Nanobody design against a DinB-like domain-containing protein

The target was a DinB-like domain-containing protein from Bacteroidota.

Target sequence: MNDVALANQPTKELFIKMVVDAWNASTNQVTKLFDELSDEQIMAEAAPGRNTGIYLLGHLTAVTDRMLPLLGLGERSYAQLDKPFLATPDKSGQEIPSVQELKQYWKEANAKLSAAIATVSPDEWLAKHTSVSAEDFAKEPHRNKLNVLMNRTNHQSTHYGQLIYLKPKN

Starting nanobody, numbered sequentially along the chain: QVQLVESGGGLVQPGGSLRLSCVASGFTYKEIVMNWFRQAPGKEREFVAGVLTEANLIYYADSVKGRFTVSRDDAKNTVYLQMNSLKPEDTGVYYCKRIYLDGLRELWGQGTQVTVSS

The two are predicted to dock like this:
Amino acid sequence: MNDVALANQPTKELFIKMVVDAWNASTNQVTKLFDELSDEQIMAEAAPGRNTGIYLLGHLTAVTDRMLPLLGLGERSYAQLDKPFLATPDKSGQEIPSVQELKQYWKEANAKLSAAIATVSPDEWLAKHTSVSAEDFAKEPHRNKLNVLMNRTNHQSTHYGQLIYLKPKN
Amino acid sequence: QVQLVESGGGLVQPGGSLRLSCVASGFTYKEIVMNWFRQAPGKEREFVAGVLTEANLIYYADSVKGRFTVSRDDAKNTVYLQMNSLKPEDTGVYYCKRIYLDGLRELWGQGTQVTVSS
């Protein structure tokens, strides 16, 4: 028996709110940082030999865009970002969009996701995500949609910590 | 616990071939990036080839394009790297890497040695 399924409705709603608020706070931090950085700063490496800001912008955009089908909330808008920003490392010779194009994609992907997740019920948040089978979910019931959002928050906040090094030290 | 184990490395003459395998234990996942990297002595790990499984997008570094082929057997949870026309510059430890896209977790194998020498 799943202990979360036995929780009363106000407790479920509280946990979901905590996870959604953390995602939104993380997304707001990243968006604010990219709005503050110049194109030259975004093109730079976060640290010597590490990913560039433009790679991380495209990577986070692709990951956000992939959440729509993973959560069962819609189709990809930016599947073309997967090859240069998810499946291959930075500086692999891939053709990539401009900084301005990627900033627009980032904002559009997040607006679409934000609208879609606002429609998700507590029970649907606890349902399996689309990339786990029913058989595997029965064995690992933590592989639900809320866990996806939590994992993406952790992932995004890790990259935020890398991105802040694009700003000069005051 | 998921583990990645590479095999198939060895010593081969220039122009020869080897086939590397990377076997993953545990669950089968639909949405993975499976990459091969290599590391020559004294050098940093470099990307060689890989695949995004759901879309079947296969990609190669320029240095190996046309000589190496990625394939997989999903029933065996295995990815392969067929290496043809091997050069001394291909010498190094070859690592497989997986990115599990539902949780964005990365996993590395222990590596297998490839030596191309006469």

All structures and binding changes described here were computed, not measured.

Predicted affinity following p.Glu31Met + p.Asn35Asp turned out far lower than the starting design's, and no reliable pose emerged. The binder's CDR1 Glu31 had formed a salt bridge with target Arg66 and hydrogen-bonded to target Ser131, a charged pairing methionine cannot reproduce. Asn35 had only grazed target Ala87, but introducing a charge there may also have hurt.

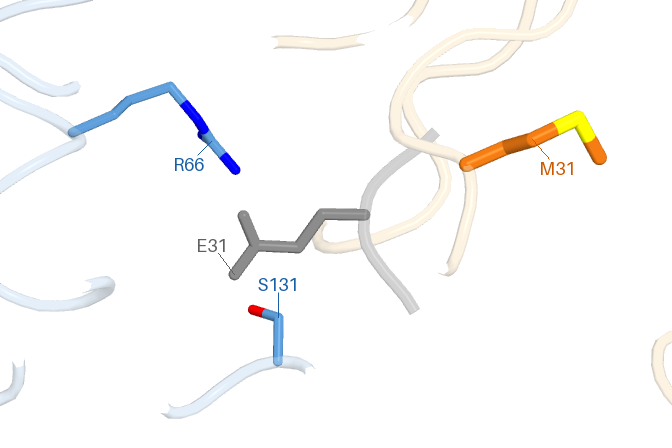
The p.Glu31Met change, laid onto the earlier pose near Arg66 and Ser131, with the old side chain gray, the new one orange and target residues blue. Throughout, dashed lines are the polar contacts of just the one model drawn; the text follows the consensus of the predictions, so the two can differ.

Benchmarked against the starting design, p.Phe27Arg + p.Leu104Phe ranked about equally for predicted binding and was not kept. In CDR1, Arg27 formed salt bridges with target Asp136 and Glu140 but approached the like-charged Arg143. In CDR3, Phe104 retained leucine's packing on target Val63, Arg152 and His155 and added Leu86. Hydrogen bonds lost from binder Glu31 and Tyr59 may have offset these gains.

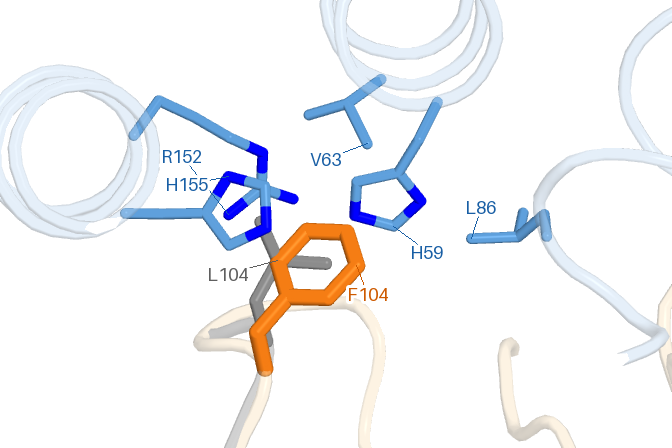
The p.Leu104Phe change with target His59, Val63, Leu86, Arg152 and His155.

The CDR3 combination p.Leu101Pro + p.Asp102Asn + p.Leu104Tyr was predicted to be strongly unfavorable, with no dependable pose. The backbones of binder Leu101 and Asp102 had hydrogen-bonded to target Arg152, and proline could have distorted that stretch. Asparagine also removed the charge that paired with target Arg143, while tyrosine added a hydroxyl at a packing position.

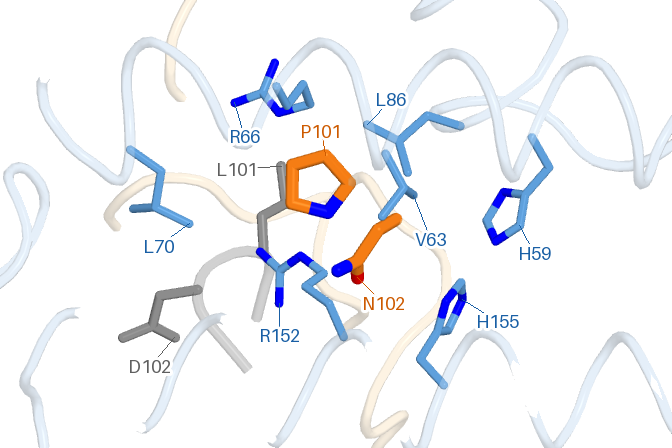
The p.Asp102Asn and p.Leu101Pro changes, laid onto the earlier pose near target Arg66, Leu70, Leu86 and Arg152.

Upon p.Tyr29Ser + p.Asp102Met, the modelled complex formed less readily. The small serine lost the packing of binder Tyr29 on target Arg143. Met102 still lay against target His129 and kept its backbone bond to Arg152, but gave up aspartate's hydrogen bond to His129 and salt bridge to Arg143. Both changes thus withdrew from Arg143, a plausible cost.

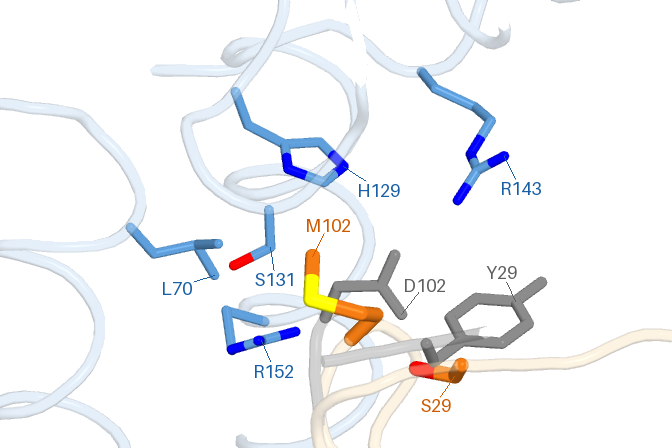
The p.Asp102Met and p.Tyr29Ser changes with target His129, Arg143 and Arg152.

Computed affinity following p.Phe27Pro + p.Leu52Glu + p.Leu104Phe came out lower. Phe104 again packed broadly, now reaching target His59, but Pro27 largely gave up phenylalanine's contact with target Glu140. In CDR2, Glu52 traded packing on target Asp82 for a salt bridge with Arg66, while binder Glu54 lost its own, suggesting that the acids competed for one partner.

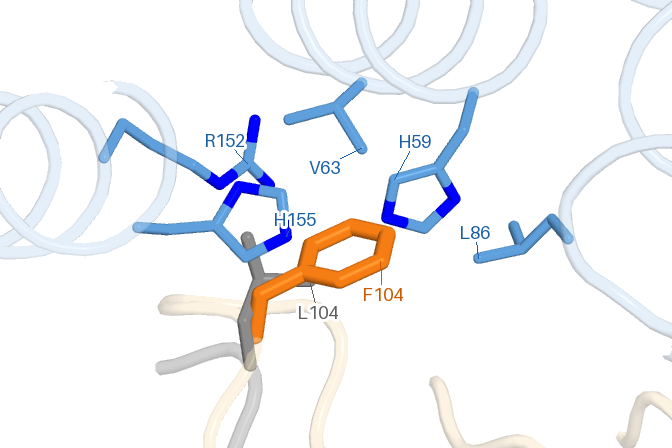
The p.Leu104Phe change among target His59, Val63, Leu86, Arg152 and His155.

Set against the starting design, p.Asn35Met + p.Asp102Gln + p.Leu104Asn ranked about equally for predicted binding and was set aside. The pose shifted: Met35 packed on target Thr88 and Pro89, while Gln102 and Asn104 hydrogen-bonded to target Asn151 and Thr158, respectively. These contacts apparently only compensated for those lost from binder Phe27, Glu31, Asp102 and Leu104.

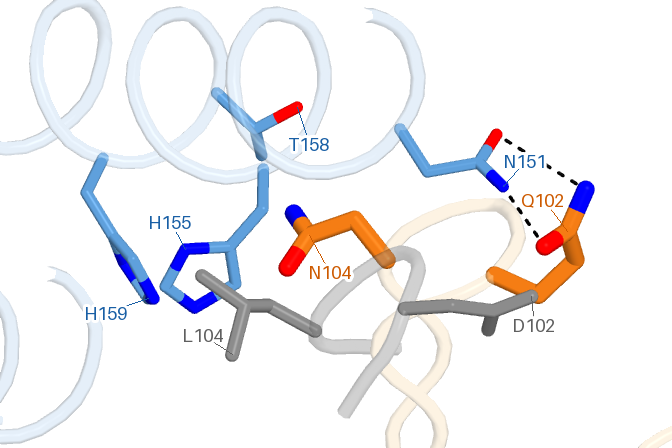
The p.Asp102Gln and p.Leu104Asn changes near target Asn151, His155 and Thr158, with the old binder laid onto the new pose.

The pair p.Asp102Val + p.Leu104Phe was computed to be favorable and became the best design so far. Val102 gave up aspartate's polar side-chain contacts but packed on target Leu70 and His129, keeping the backbone bond to Arg152. Phe104 contacted target His59, Val63, Leu86, Arg152 and His155. Better nonpolar packing probably outweighed the lost salt bridge, though neither change was tested alone.

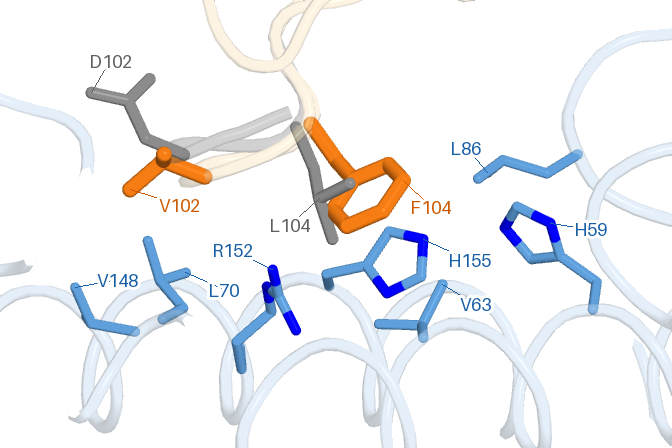
The p.Asp102Val and p.Leu104Phe changes with target His59, Val63, Leu70, Leu86, Arg152 and His155.

Upon p.Leu101Trp + p.Arg105Thr, the predicted complex formed far less readily than with the best design so far. The pose moved, and Trp101 lost leucine's packing on target Leu86 and backbone bond to Arg152. Binder Val102 and Phe104 lost packing too. Arg105 had only brushed target Asn151, so tryptophan's bulk was a plausible cause, although the threonine may have altered the loop.

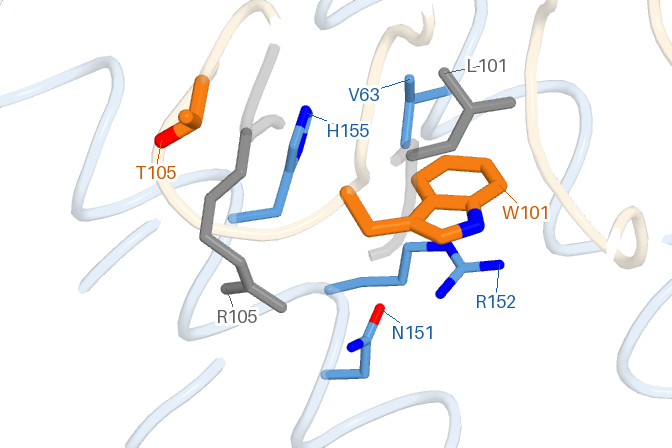
The p.Leu101Trp and p.Arg105Thr changes near target Val63, Asn151 and Arg152, with the old binder laid onto the new pose.

Expected affinity following p.Tyr100Pro + p.Leu101Arg + p.Val102Gly fell sharply, and no convincing pose was found. Binder Tyr100 had made little contact, but proline and glycine could both have reshaped CDR3. Glycine also removed valine's packing on target Leu70 and His129, and Arg101 brought positive charge toward target Arg66 and Arg152.

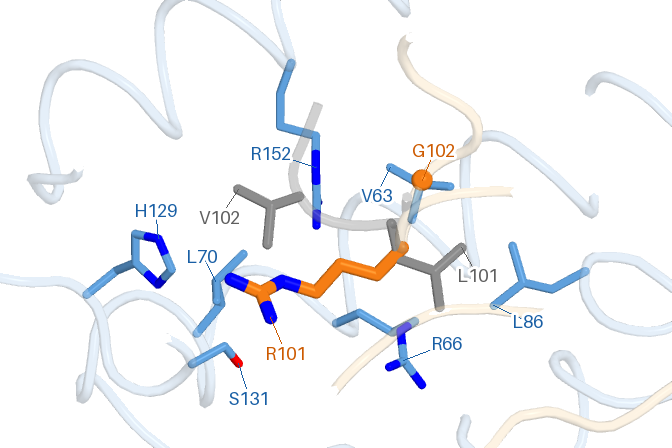
The p.Val102Gly and p.Leu101Arg changes, laid onto the earlier pose near target Arg66, Leu70, His129 and Arg152.

Compared with the best design so far, p.Phe104Arg + p.Arg105Gly ranked far lower for predicted binding and gave no reliable pose. Arginine replaced a ring that had packed against target Val63, Leu86 and Arg152, probably putting a charge among nonpolar groups and beside another positive charge. Gly105 may also have loosened the loop.

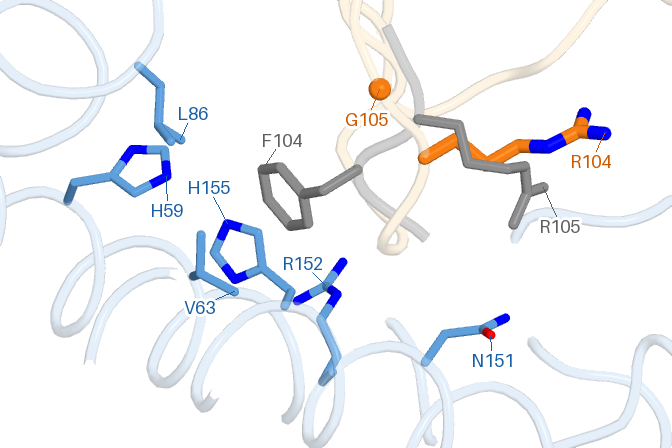
The p.Phe104Arg and p.Arg105Gly changes with target Val63, Leu86, Asn151 and Arg152.

The model judged p.Glu31Trp + p.Phe104Trp unfavorable for binding. Trp31 found no lasting contact to replace glutamate's bonds to target Arg66 and Ser131. Trp104 retained most of phenylalanine's packing but lost target Arg152, so the larger ring seemed to offer no advantage.

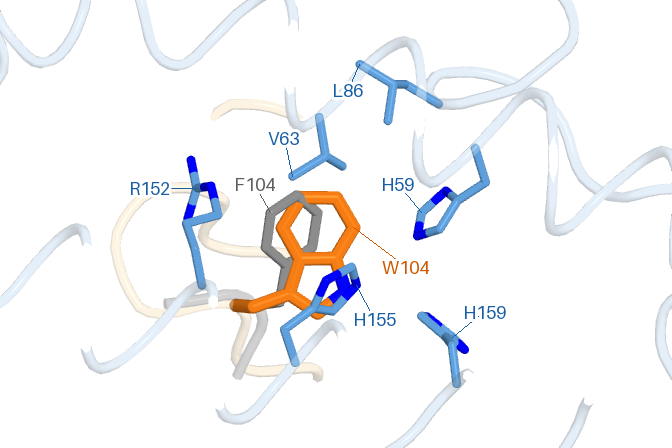
The p.Phe104Trp change with target His59, Val63, Leu86, Arg152 and His155.

Upon p.Glu54Asp + p.Ile58Thr + p.Gly103Phe, the modelled complex formed more readily, making this the best design so far. Binder Glu54 had by then been barely reaching target Arg66, whereas the shorter Asp54 formed a salt bridge. Phe103 added packing on target Asn147 and Asn151, and binder Asn35 gained a hydrogen bond to the backbone of target Ala87. Position 58 had no steady target contact before or after.

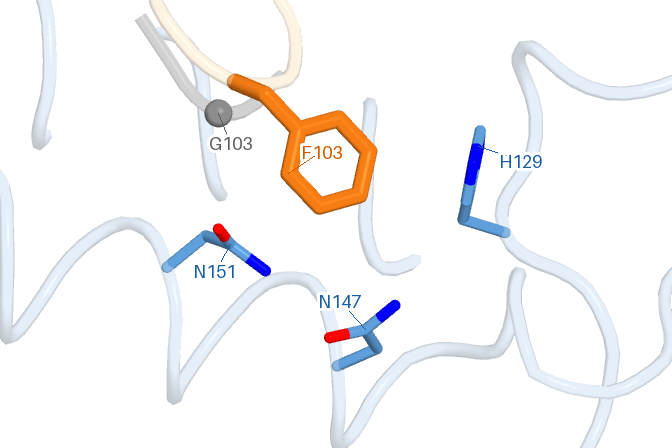
The p.Gly103Phe change with target His129, Asn147 and Asn151.

Predicted affinity following p.Leu52Arg + p.Phe104Arg turned out far lower, with no trustworthy pose. Binder Leu52 had packed on target Asp82, and any attraction between that acid and the new arginine did not rescue the variant. Both variants with Arg104 had now lost their pose, consistent with positive charge being unwelcome beside target Arg152.

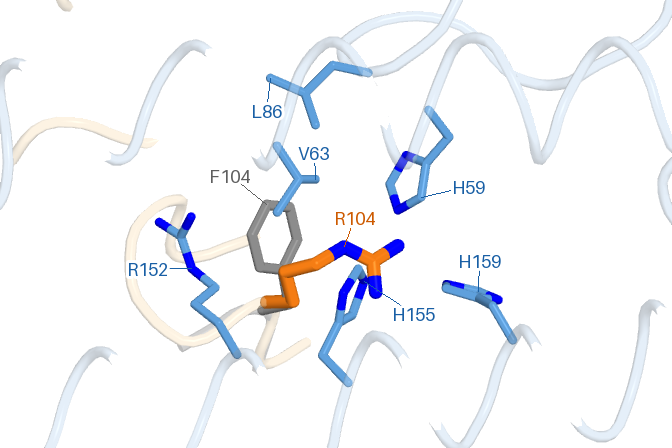
The p.Phe104Arg change, laid onto the earlier pose near target Val63, Leu86, Arg152 and His155.

Against the best design so far, p.Val33Leu + p.Leu101Trp ranked lower for computed binding. Leu33 packed on target Ala87 just as valine had. Trp101 kept the backbone bond to target Arg152 but left Leu86 for Leu70, His129 and Ser131. Binder Val102 lost its packing on Leu70 and Glu31 its salt bridge, suggesting that the large ring crowded its neighbors.

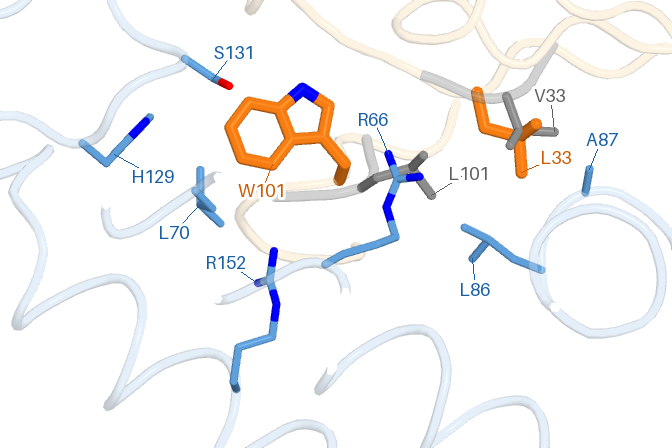
The p.Leu101Trp and p.Val33Leu changes with target Leu70, Leu86, Ala87, His129 and Ser131.

The pair p.Asp54Glu + p.Leu101Tyr was predicted to be strongly unfavorable. Glu54 preserved the salt bridge with target Arg66. Tyr101 kept its backbone bond to target Arg152 but packed on Arg66 and Leu70 instead of Leu86. This was another loss with an aromatic at 101, though the contacts did not explain its size.

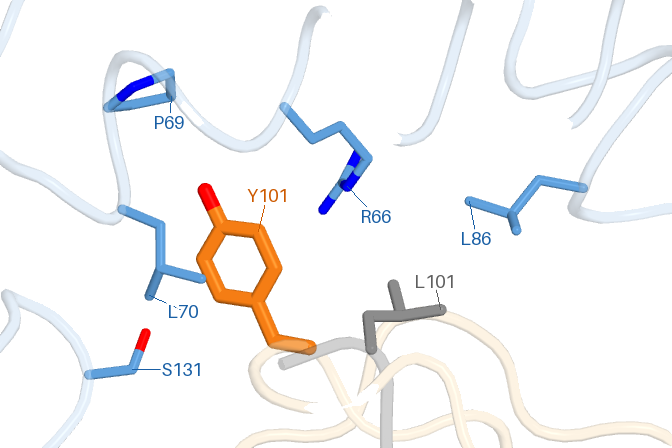
The p.Leu101Tyr change with target Arg66, Leu70 and Leu86.

Upon p.Lys30Gly + p.Phe103Gly, the predicted complex formed more readily, and both changes were kept. Gly103 surrendered the ring's packing on target Asn147 and Asn151, so that packing was apparently dispensable. Position 30 had no steady target contact either way, but glycine may have let CDR1 settle differently. Binder Ile32, Val33 and Leu52 gained packing on target Arg66, Leu86 and Ala87, respectively, while Glu31 lost its polar bonds and Leu101 left Leu86.

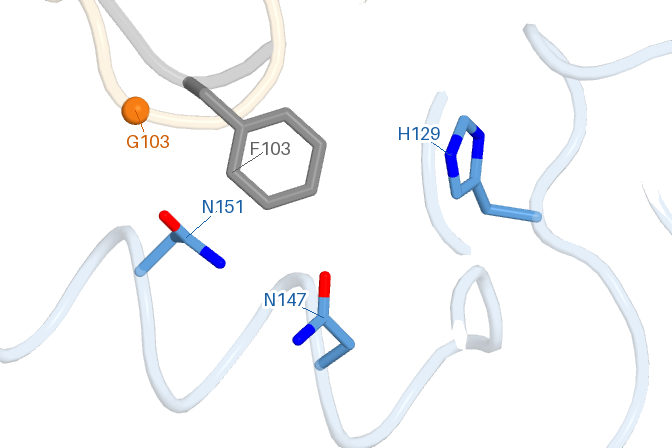
The p.Phe103Gly change with target His129, Asn147 and Asn151.

That variant was the best overall, with a confidently modelled interface and far better predicted binding than the start. It carried p.Lys30Gly + p.Glu54Asp + p.Ile58Thr + p.Asp102Val + p.Leu104Phe.

Final sequence: QVQLVESGGGLVQPGGSLRLSCVASGFTYGEIVMNWFRQAPGKEREFVAGVLTDANLTYYADSVKGRFTVSRDDAKNTVYLQMNSLKPEDTGVYYCKRIYLVGFRELWGQGTQVTVSS

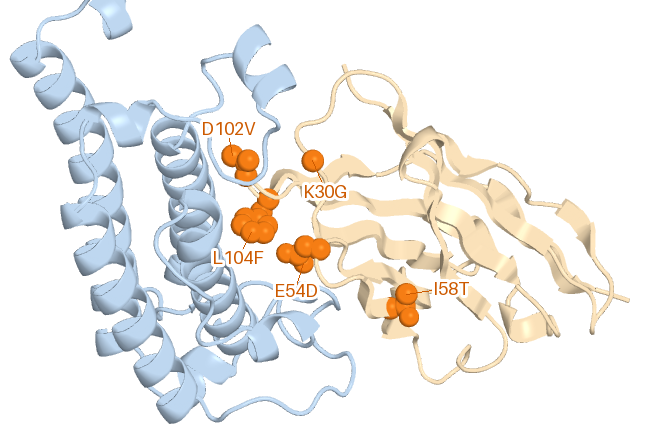
The whole final complex, with the target pale blue, the binder pale orange and side chains that differ from the start as orange spheres.

Although every change was tested in combination, the predictions favored a nonpolar CDR3 against the target's helices. This meant leucine at binder position 101 on target Leu70, a compact valine at 102 against His129, Val148 and Asn151, and phenylalanine at 104 against Val63, Leu86, Arg152 and His155. The backbone at 101 and 102 bonded to target Arg152, and glycine sufficed at 103.

Elsewhere, the favored design paired binder Asp54 with target Arg66 and rested Tyr29 on target Arg143. It covered the target loop from Leu86 to Pro89 with the nonpolar or aromatic Val33, Phe37, Phe47, Leu52 and Tyr59, while Asn35 bonded to that loop's backbone. The predictions argued against aromatics at 101, arginine at 101 or 104, proline in the contacting part of CDR3, and charge at 52. Large nonpolar replacements for binder Glu31 also appeared only in losing variants, even though its polar bonds were absent from the final model.